User: Which surface does this 77-residue minibinder cover on its target, a family I36 peptidase inhibitor from Micromonosporaceae, or possibly one domain of it?
Target: MRTVLKAAAAALATLVAGAALQVTTTGAAQAEWKDCPDRYVCLWGDGNYAGRYRFQPEHDLFVSNIGPAMNDLTTSIWNRTGRKVCFYNDINYQGQLLCLDGGGSTANVGAGANDRISSFQPF
Starting binder: QKLNVLKMLGIDENNPAQVKIAERVKKIMEKYPYITLDAEPDGDDIEIEVAYKKDGKTVTVEYWIEDGEVKSKVTVQ

The predicted pose of the binder on its target:
């Protein structure tokens, strides 16, 4: 089981050294909004669908514990399923924070829900 | 099926160890088409966890890279 890591894979480069640095983007392909598969709920640790991610298929949407790697990290979500999905502060679906209808997305879950999601289930 | 596994996983196609992880995940998806992915897509620190249901249990496979070699761990719960 992996301890929680911050998803800091984004371009660090904007801060470096003056000149220049832009990211030498030659390496890593990062998971993006368009990489969320059809019929999945996709959660990301950073806003705008970036960072550490969890992609959960529509046939397994009762997630009573998102696990320590993503726990308290989720900032953006895309619900590519046909079902409404609600997201909760505590494990076992306690403390509802927000819901997304099928097809819904949010680039930022907002201050009241940011970094708090521990479980989710469909309706 | 028509899923680009490299792209779905955020794999750098120029990194042979990351490509090998993608090939292993692809083999899992050929048998279990709907998997859970939980991943840190961070270049040399890439870590991918794949989970699927089998006979009422959750099978979890973790992949990571140490010294250019793919490592894995399987857990069944």
């Amino acid at each position: 089981m992996r301890t929680v890591l911050k998803a800091a894979a984004a371009a660090l480069a904007t801060l470096v050294a003056g000149a220049a640095l832009q990211v030498t983007t030659t390496g890593a392909a990062q998971a993006e909004w368009k990489d969320c598969p059809d019929r999945y709920v996709c959660l990301w640790g950073d806003g705008n669908y970036a960072g550490r991610y969890r992609f959960q298929p529509e046939h397994d949407l009762f997630v009573s514990n998102i696990g320590p790697a993503m726990n308290d990290l989720t900032t953006s979500i895309w619900n590519r399923t046909g079902r409404k999905v609600c997201f909760y502060n505590d494990i076992n679906y306690q403390g509802q924070l927000l819901c997304l209808d099928g097809g819904g997305s949010t680039a930022n879950v907002g201050a009241g829900a940011n970094d708090r999601i521990s479980s989710f289930q469909p309706f | 099926q028509k899923l680009n596994v490299l792209k779905m996983l955020g794999i750098d196609e120029n990194n042979p160890a990351q490509v090998k992880i993608a090939e292993r995940v692809k083999k899992i998806m050929e048998k279990y088409p709907y998997i859970t992915l939980d991943a840190e897509p961070d270049g040399d620190d890439i870590e991918i966890e794949v989970a699927y249901k089998k006979d009422g249990k959750t099978v979890t496979v973790e992949y990571w890279i140490e010294d250019g070699e793919v490592k894995s761990k399987v857990t069944v719960q």

Model: It covers an exposed strand edge and the loops and helix nearby. The binder's first strand lies along the target's, with backbone hydrogen bonds from binder L37 to target F55 and from binder A39 to target Y53. Binder D38 forms salt bridges with target R52 and R54, and the binder's first helix rests on target D35 and P37. All structures and binding changes here come from computation, not from lab measurements.

User: Taking the starting binder as the incumbent, or best design so far, does L37->Y make it a better binder?

Model: No, it is predicted to be a much worse one. Besides pairing backbones with target F55, the leucine packs against that ring. The tyrosine design has no reliable pose, so its contacts are unknown, though a rigid polar ring may fit poorly there.

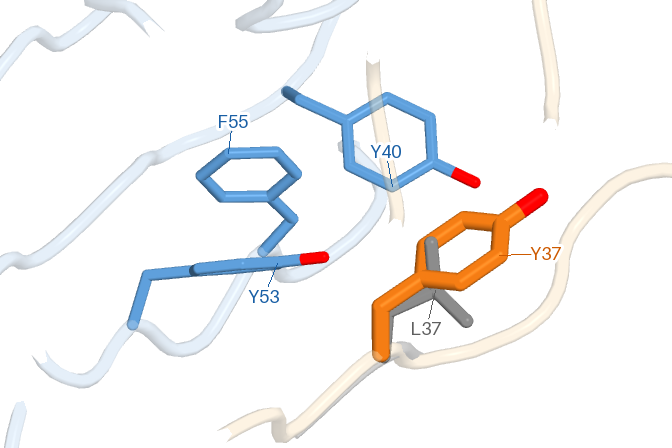
L37->Y near target Y40, Y53 and F55, with the old side chain gray, the new one orange and target residues blue. Dashes in these pictures mark polar contacts in a single prediction; the discussion ignores those that don't recur across predictions.

User: Is L37->V + D38->K a gain-of-affinity change?

Model: No, it reduces predicted affinity, and the pose becomes uncertain. Valine has less reach toward target F55, while lysine puts a positive charge where aspartate pairs with target R52 and R54. Either mutation could be responsible.

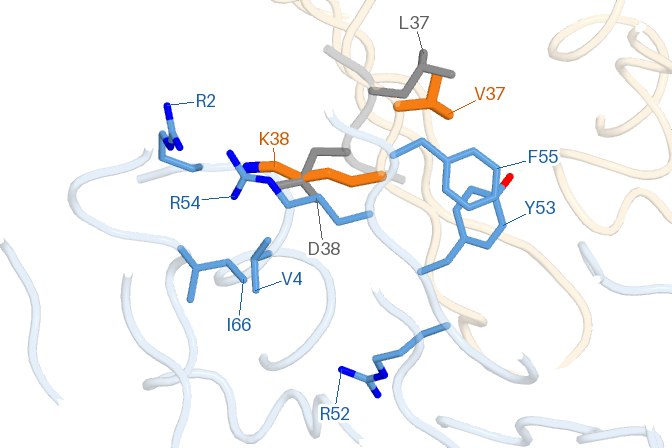
L37->V + D38->K beside target R52, Y53, R54 and F55.

User: Is L37->H an upgrade over the incumbent?

Model: No, it's a large predicted downgrade, again without a trustworthy pose. Every design replacing L37 loses ground, which suggests that the spot beside target F55 suits leucine's size and nonpolar shape.

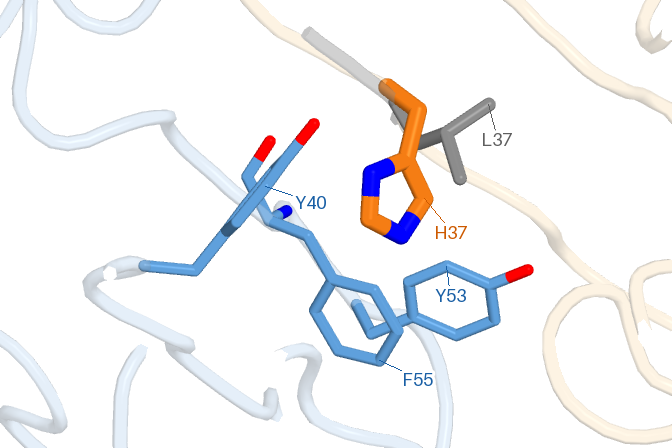
L37->H overlaid on the incumbent's pose, with target Y40, Y53 and F55.

User: Can I order N14->Q without worrying about losing binding?

Model: As far as the prediction goes, yes: binding should hold steady. The pose moves, but neither amide makes lasting contact with the target from this binder loop. The incumbent keeps N14.

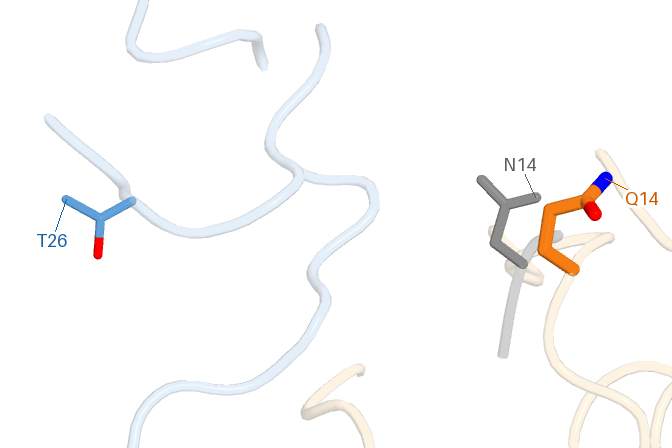
N14->Q with target T26.

User: What happens to binding in the K7->R + D38->V variant?

Model: It is predicted to rise sharply, making this the new incumbent. In the binder's first helix, K7 packs against target D35, whereas R7 only grazes it in this model. On the strand, V38 gives up the salt bridges to target R52 and R54 but still packs against R54. The pose shifts, and binder P41 trades target Y53 for R52.

Those salt bridges are evidently dispensable in this combination. Valine favors strands and can lie against an arginine's hydrocarbon stem, which may help, but neither mutation is tested alone.

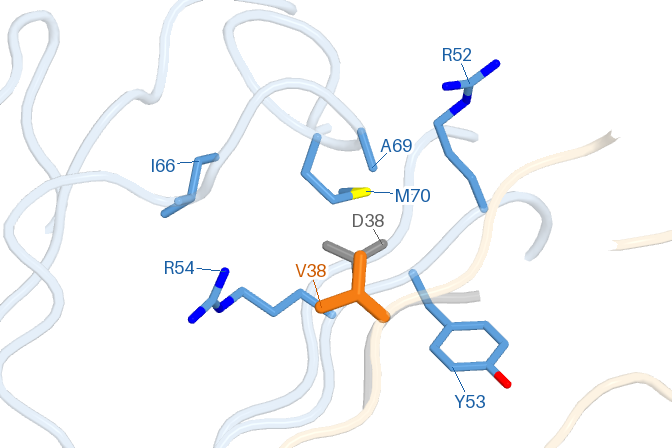
D38->V among target R52, Y53, R54, I66, A69 and M70.

User: Does I48->Q make this a better binder?

Model: No, a worse one in the prediction. Both side chains only brush target Y53 from the binder's second strand. In the altered pose, binder M8 gains a backbone hydrogen bond to target Y53, and binder P41 loses target R52. Glutamine may disturb the binder's own hydrophobic packing, but the contacts don't settle it.

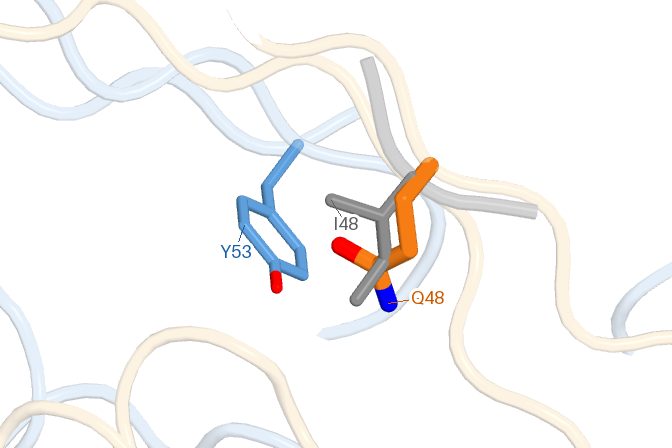
I48->Q near target Y53, with the old binder overlaid on the new pose.

User: Is G10->I + P33->R a gain-of-affinity change?

Model: No, predicted affinity falls steeply. In the binder's loops, G10 skims target Y53 and P33 skims target Y40. Afterward, I10 packs against target A29 and R33 has no stable partner, while the backbone hydrogen bond to target Y53 passes from binder L9 to M8. Glycine and proline often set a loop's shape, so losing either could misposition the binder.

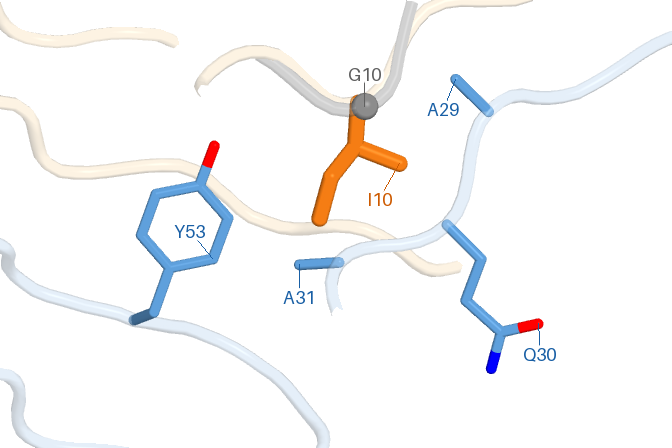
G10->I near target A29, Q30, A31 and Y53, with the old binder overlaid on the new pose.

User: Is T36->M an upgrade over the incumbent?

Model: No, it's a predicted downgrade. T36, on the binder's first strand, touches target Q56 and hydrogen-bonds to it. Methionine packs against target R54 and Q56 but loses that bond. Amid other rearrangements, binder L37 stops packing on target F55 and binder M8 leaves target P37 for D35. The added bulk apparently does not repay the losses.

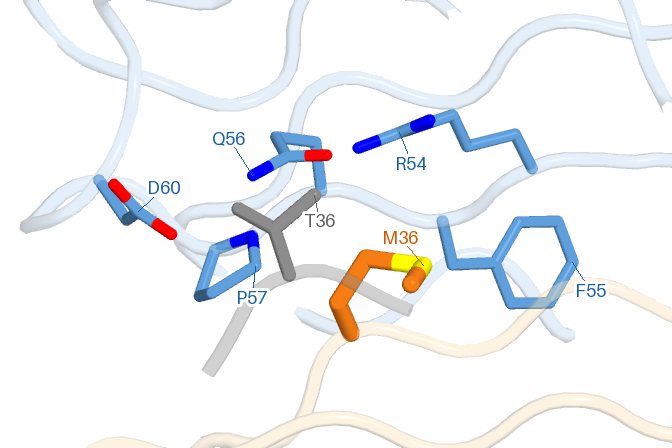
T36->M beside target R54, F55, Q56, P57 and D60.

User: Can I order T36->N without worrying about losing binding?

Model: No, binding is expected to drop heavily, and no dependable pose emerges. Asparagine can form hydrogen bonds, so polarity alone seems insufficient. Threonine probably suits this spot by combining a branched, strand-favoring shape with a hydroxyl placed for target Q56.

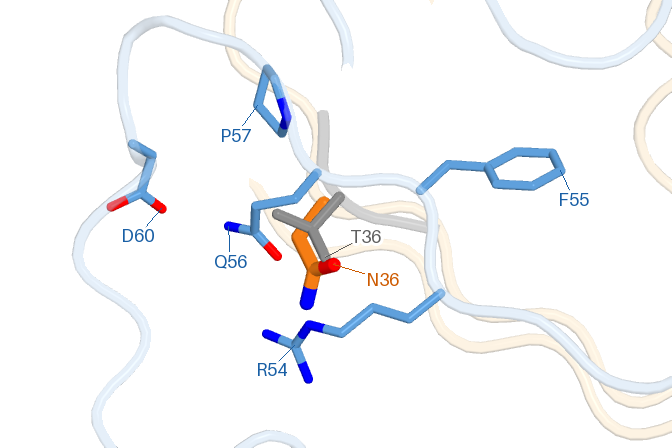
T36->N overlaid on the incumbent's pose, with target R54, F55, Q56, P57 and D60.

User: What happens to binding in the A39->G variant?

Model: It likely goes up, by the prediction, and this design becomes the incumbent. Glycine keeps the backbone hydrogen bond with target Y53 but loses alanine's packing against it. The binder resettles, and its P41 gains contact with target G51 and Y53. Removing the methyl group may let that end of the strand sit more snugly.

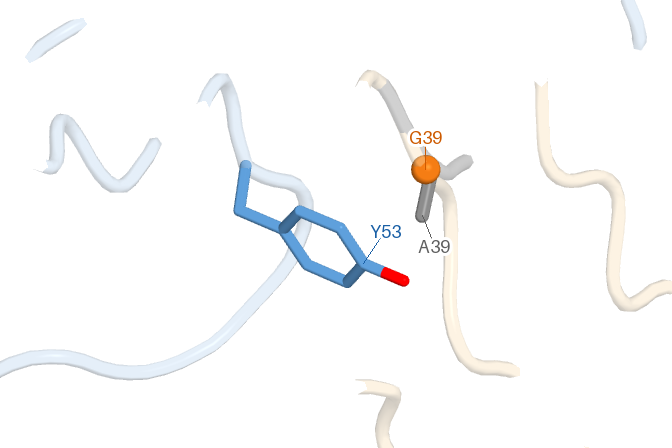
A39->G beside target Y53, with the old binder overlaid on the new pose.

User: Does G39->F + E47->M make this a better binder?

Model: No, it is modelled as a worse one. F39 keeps the backbone bond and adds packing on target Y53. On the binder's second strand, E47 has no consistent partner and M47 only grazes target A69. As the pose changes, binder T36 gains packing on target R54 and Q56, but binder R7 loses the salt bridges to target E32 and D35 seen in this incumbent. The new ring may displace the binder, though the methionine's share is unknown.

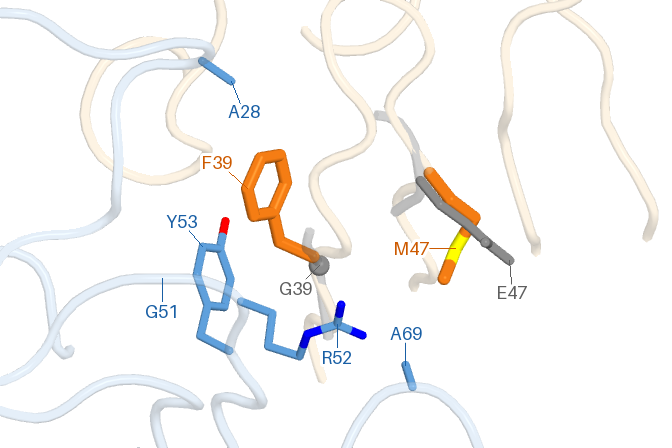
G39->F + E47->M near target G51, R52, Y53 and A69, with the old binder overlaid on the new pose.

User: Is I35->E + G39->Y a gain-of-affinity change?

Model: No, it greatly reduces predicted affinity. E35, in the binder loop before the first strand, keeps isoleucine's backbone hydrogen bond to target Y40. Y39 keeps its backbone bond to target Y53 and adds packing there. However, binder M8, Y34 and P41 lose target P37, P57 and G51, respectively. Crowding at position 39 is plausible, but the new charge could also contribute.

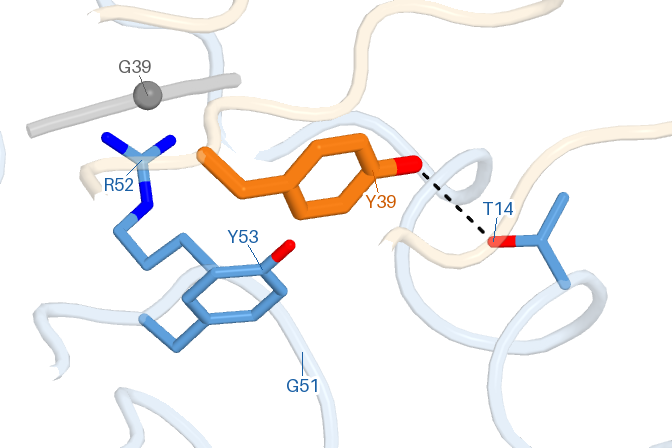
G39->Y near target G51, R52 and Y53.

User: Is G39->V an upgrade over the incumbent?

Model: No, the prediction makes it a downgrade. Valine retains the backbone bond and packs against target Y53, while the shifted pose adds contacts for binder M8 with target Y53 and binder T36 with target Q56. The contacts don't explain the loss, but this single mutation supports the idea that position 39 has little room.

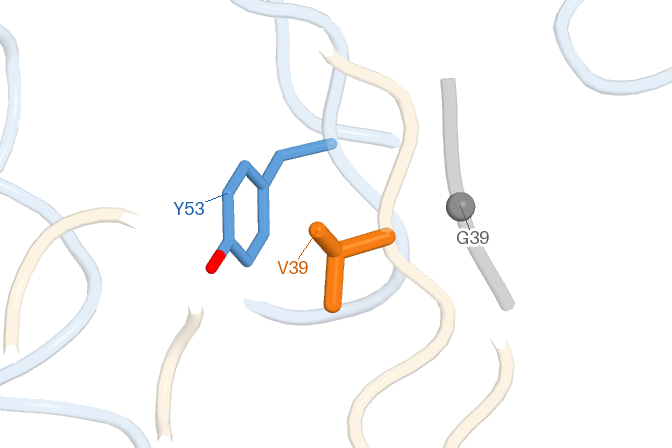
G39->V beside target Y53.

User: Can I order E40->I without worrying about losing binding?

Model: Yes, binding is predicted to improve, so this is the new incumbent. On the binder's first strand, E40 packs against target R52 and forms a salt bridge with it. Isoleucine gives up the bridge, keeps the packing and also reaches target A69 in an adjusted pose. A branched hydrophobic side chain seems to cover the arginine stem and alanine better, while an exposed salt bridge may be worth little in water.

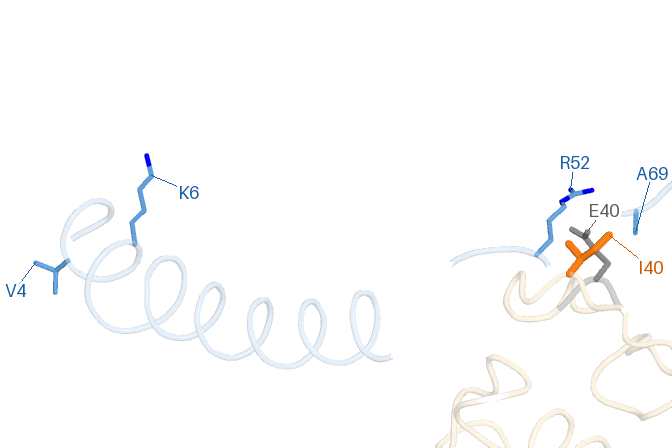
E40->I near target R52 and A69.

User: What happens to binding in the R7->A + L9->A variant?

Model: It likely goes down, according to the model. Binder A7 lacks the arginine's salt bridge to target D35 and hardly reaches it. Binder A9 keeps the backbone hydrogen bond to target Y53 but loses the leucine's packing. Binder L37 gains contact with that tyrosine while P41 loses it. The helix's longer side chains appear useful, though their effects can't be separated.

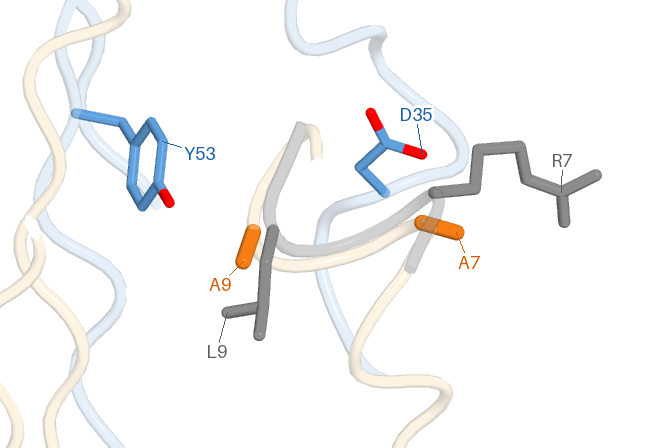
R7->A + L9->A near target D35 and Y53, with the old binder overlaid on the new pose.

User: Does P41->A make this a better binder?

Model: No, it is predicted to be far worse. Just past the binder's first strand, P41 nestles against target G51, R52 and Y53. Alanine holds none of these contacts, and binder I40 loses target A69 too. Proline's ring probably supplies both a packing surface and a rigid end to the strand.

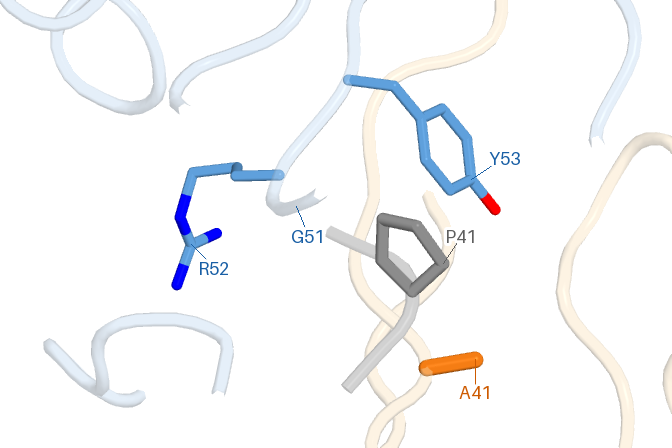
P41->A beside target G51, R52 and Y53.

User: Is G39->R a gain-of-affinity mutation?

Model: No, computed affinity drops sharply. Arginine keeps the backbone bond to target Y53, packs against it and hydrogen-bonds to the backbone of target A29. But the binder moves: despite some gains elsewhere, its L9 loses both bonding and packing with target Y53, and its I40 loses target R52. A side chain here again seems to cost more in overall fit than it adds locally.

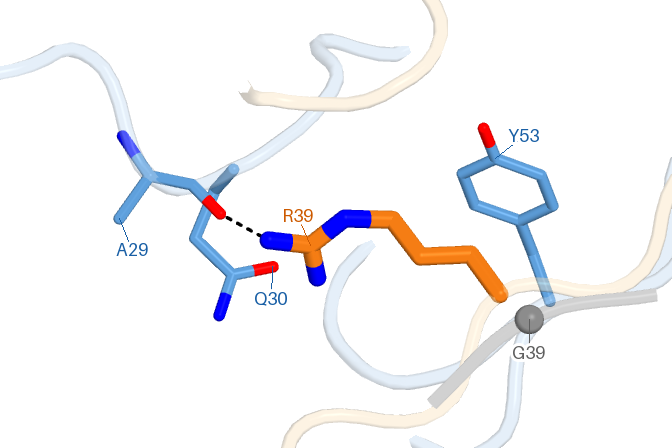
G39->R near target A29, Q30 and Y53.

User: Is I35->A an upgrade over the incumbent?

Model: No, it's a sideways move in the prediction, so I35 stays. Alanine preserves the hydrogen bond to target Y40, as expected for a bond made by the backbone. With a change in pose, binder P33 gains a backbone bond to target Y40 and binder L9 loses its packing on target Y53.

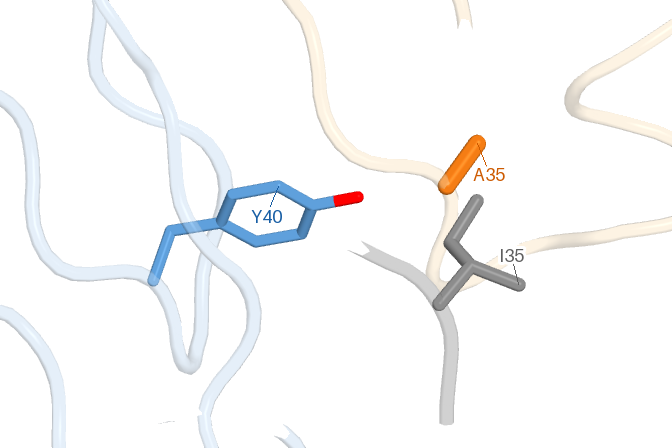
I35->A beside target Y40.

User: Which design is best overall?

Model: The one carrying K7->R + D38->V + A39->G + E40->I. It has a confidently modelled interface and is predicted to bind far better than the starting binder.
Final binder: QKLNVLRMLGIDENNPAQVKIAERVKKIMEKYPYITLVGIPDGDDIEIEVAYKKDGKTVTVEYWIEDGEVKSKVTVQ

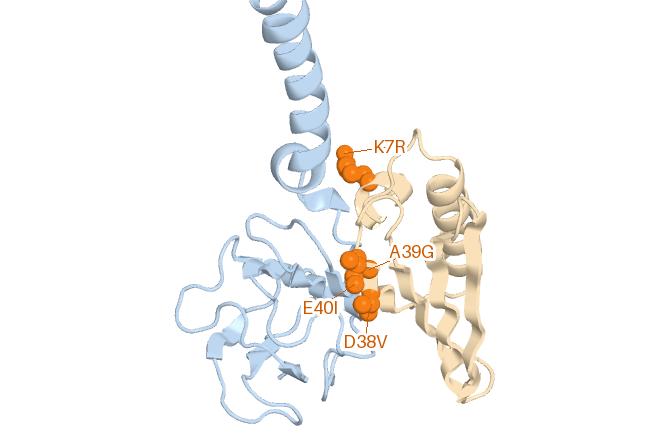
The final complex, with the target pale blue, the binder pale orange and side chains that differ from the start as orange spheres.

User: What does this target want from a binder?

Model: The predictions favor a strand paired closely with the backbone of target Y53 and F55. Along that binder strand, they favor threonine at 36 to hydrogen-bond with target Q56, leucine at 37 against target F55, and glycine at 39 opposite target Y53. Isoleucine at 40 covers target R52 and A69, and proline at 41 fits against target G51, R52 and Y53. Valine at 38 against target R54 and arginine at 7 beside target D35 are favored as a pair.

Around the strand, binder M8 packs on target D35, P37 and F55, binder L9 on target Y53, and binder Y34 on target P57 and H59. Binder position 35 contributes through its backbone and tolerates alanine.

The predictions argue against polar rings at 37, methionine or asparagine at 36, added bulk at 39, glutamine at 48, and trimming P41, or R7 and L9 together. Although the target presents exposed arginines, the favored design meets them with branched hydrophobic side chains instead of acidic ones.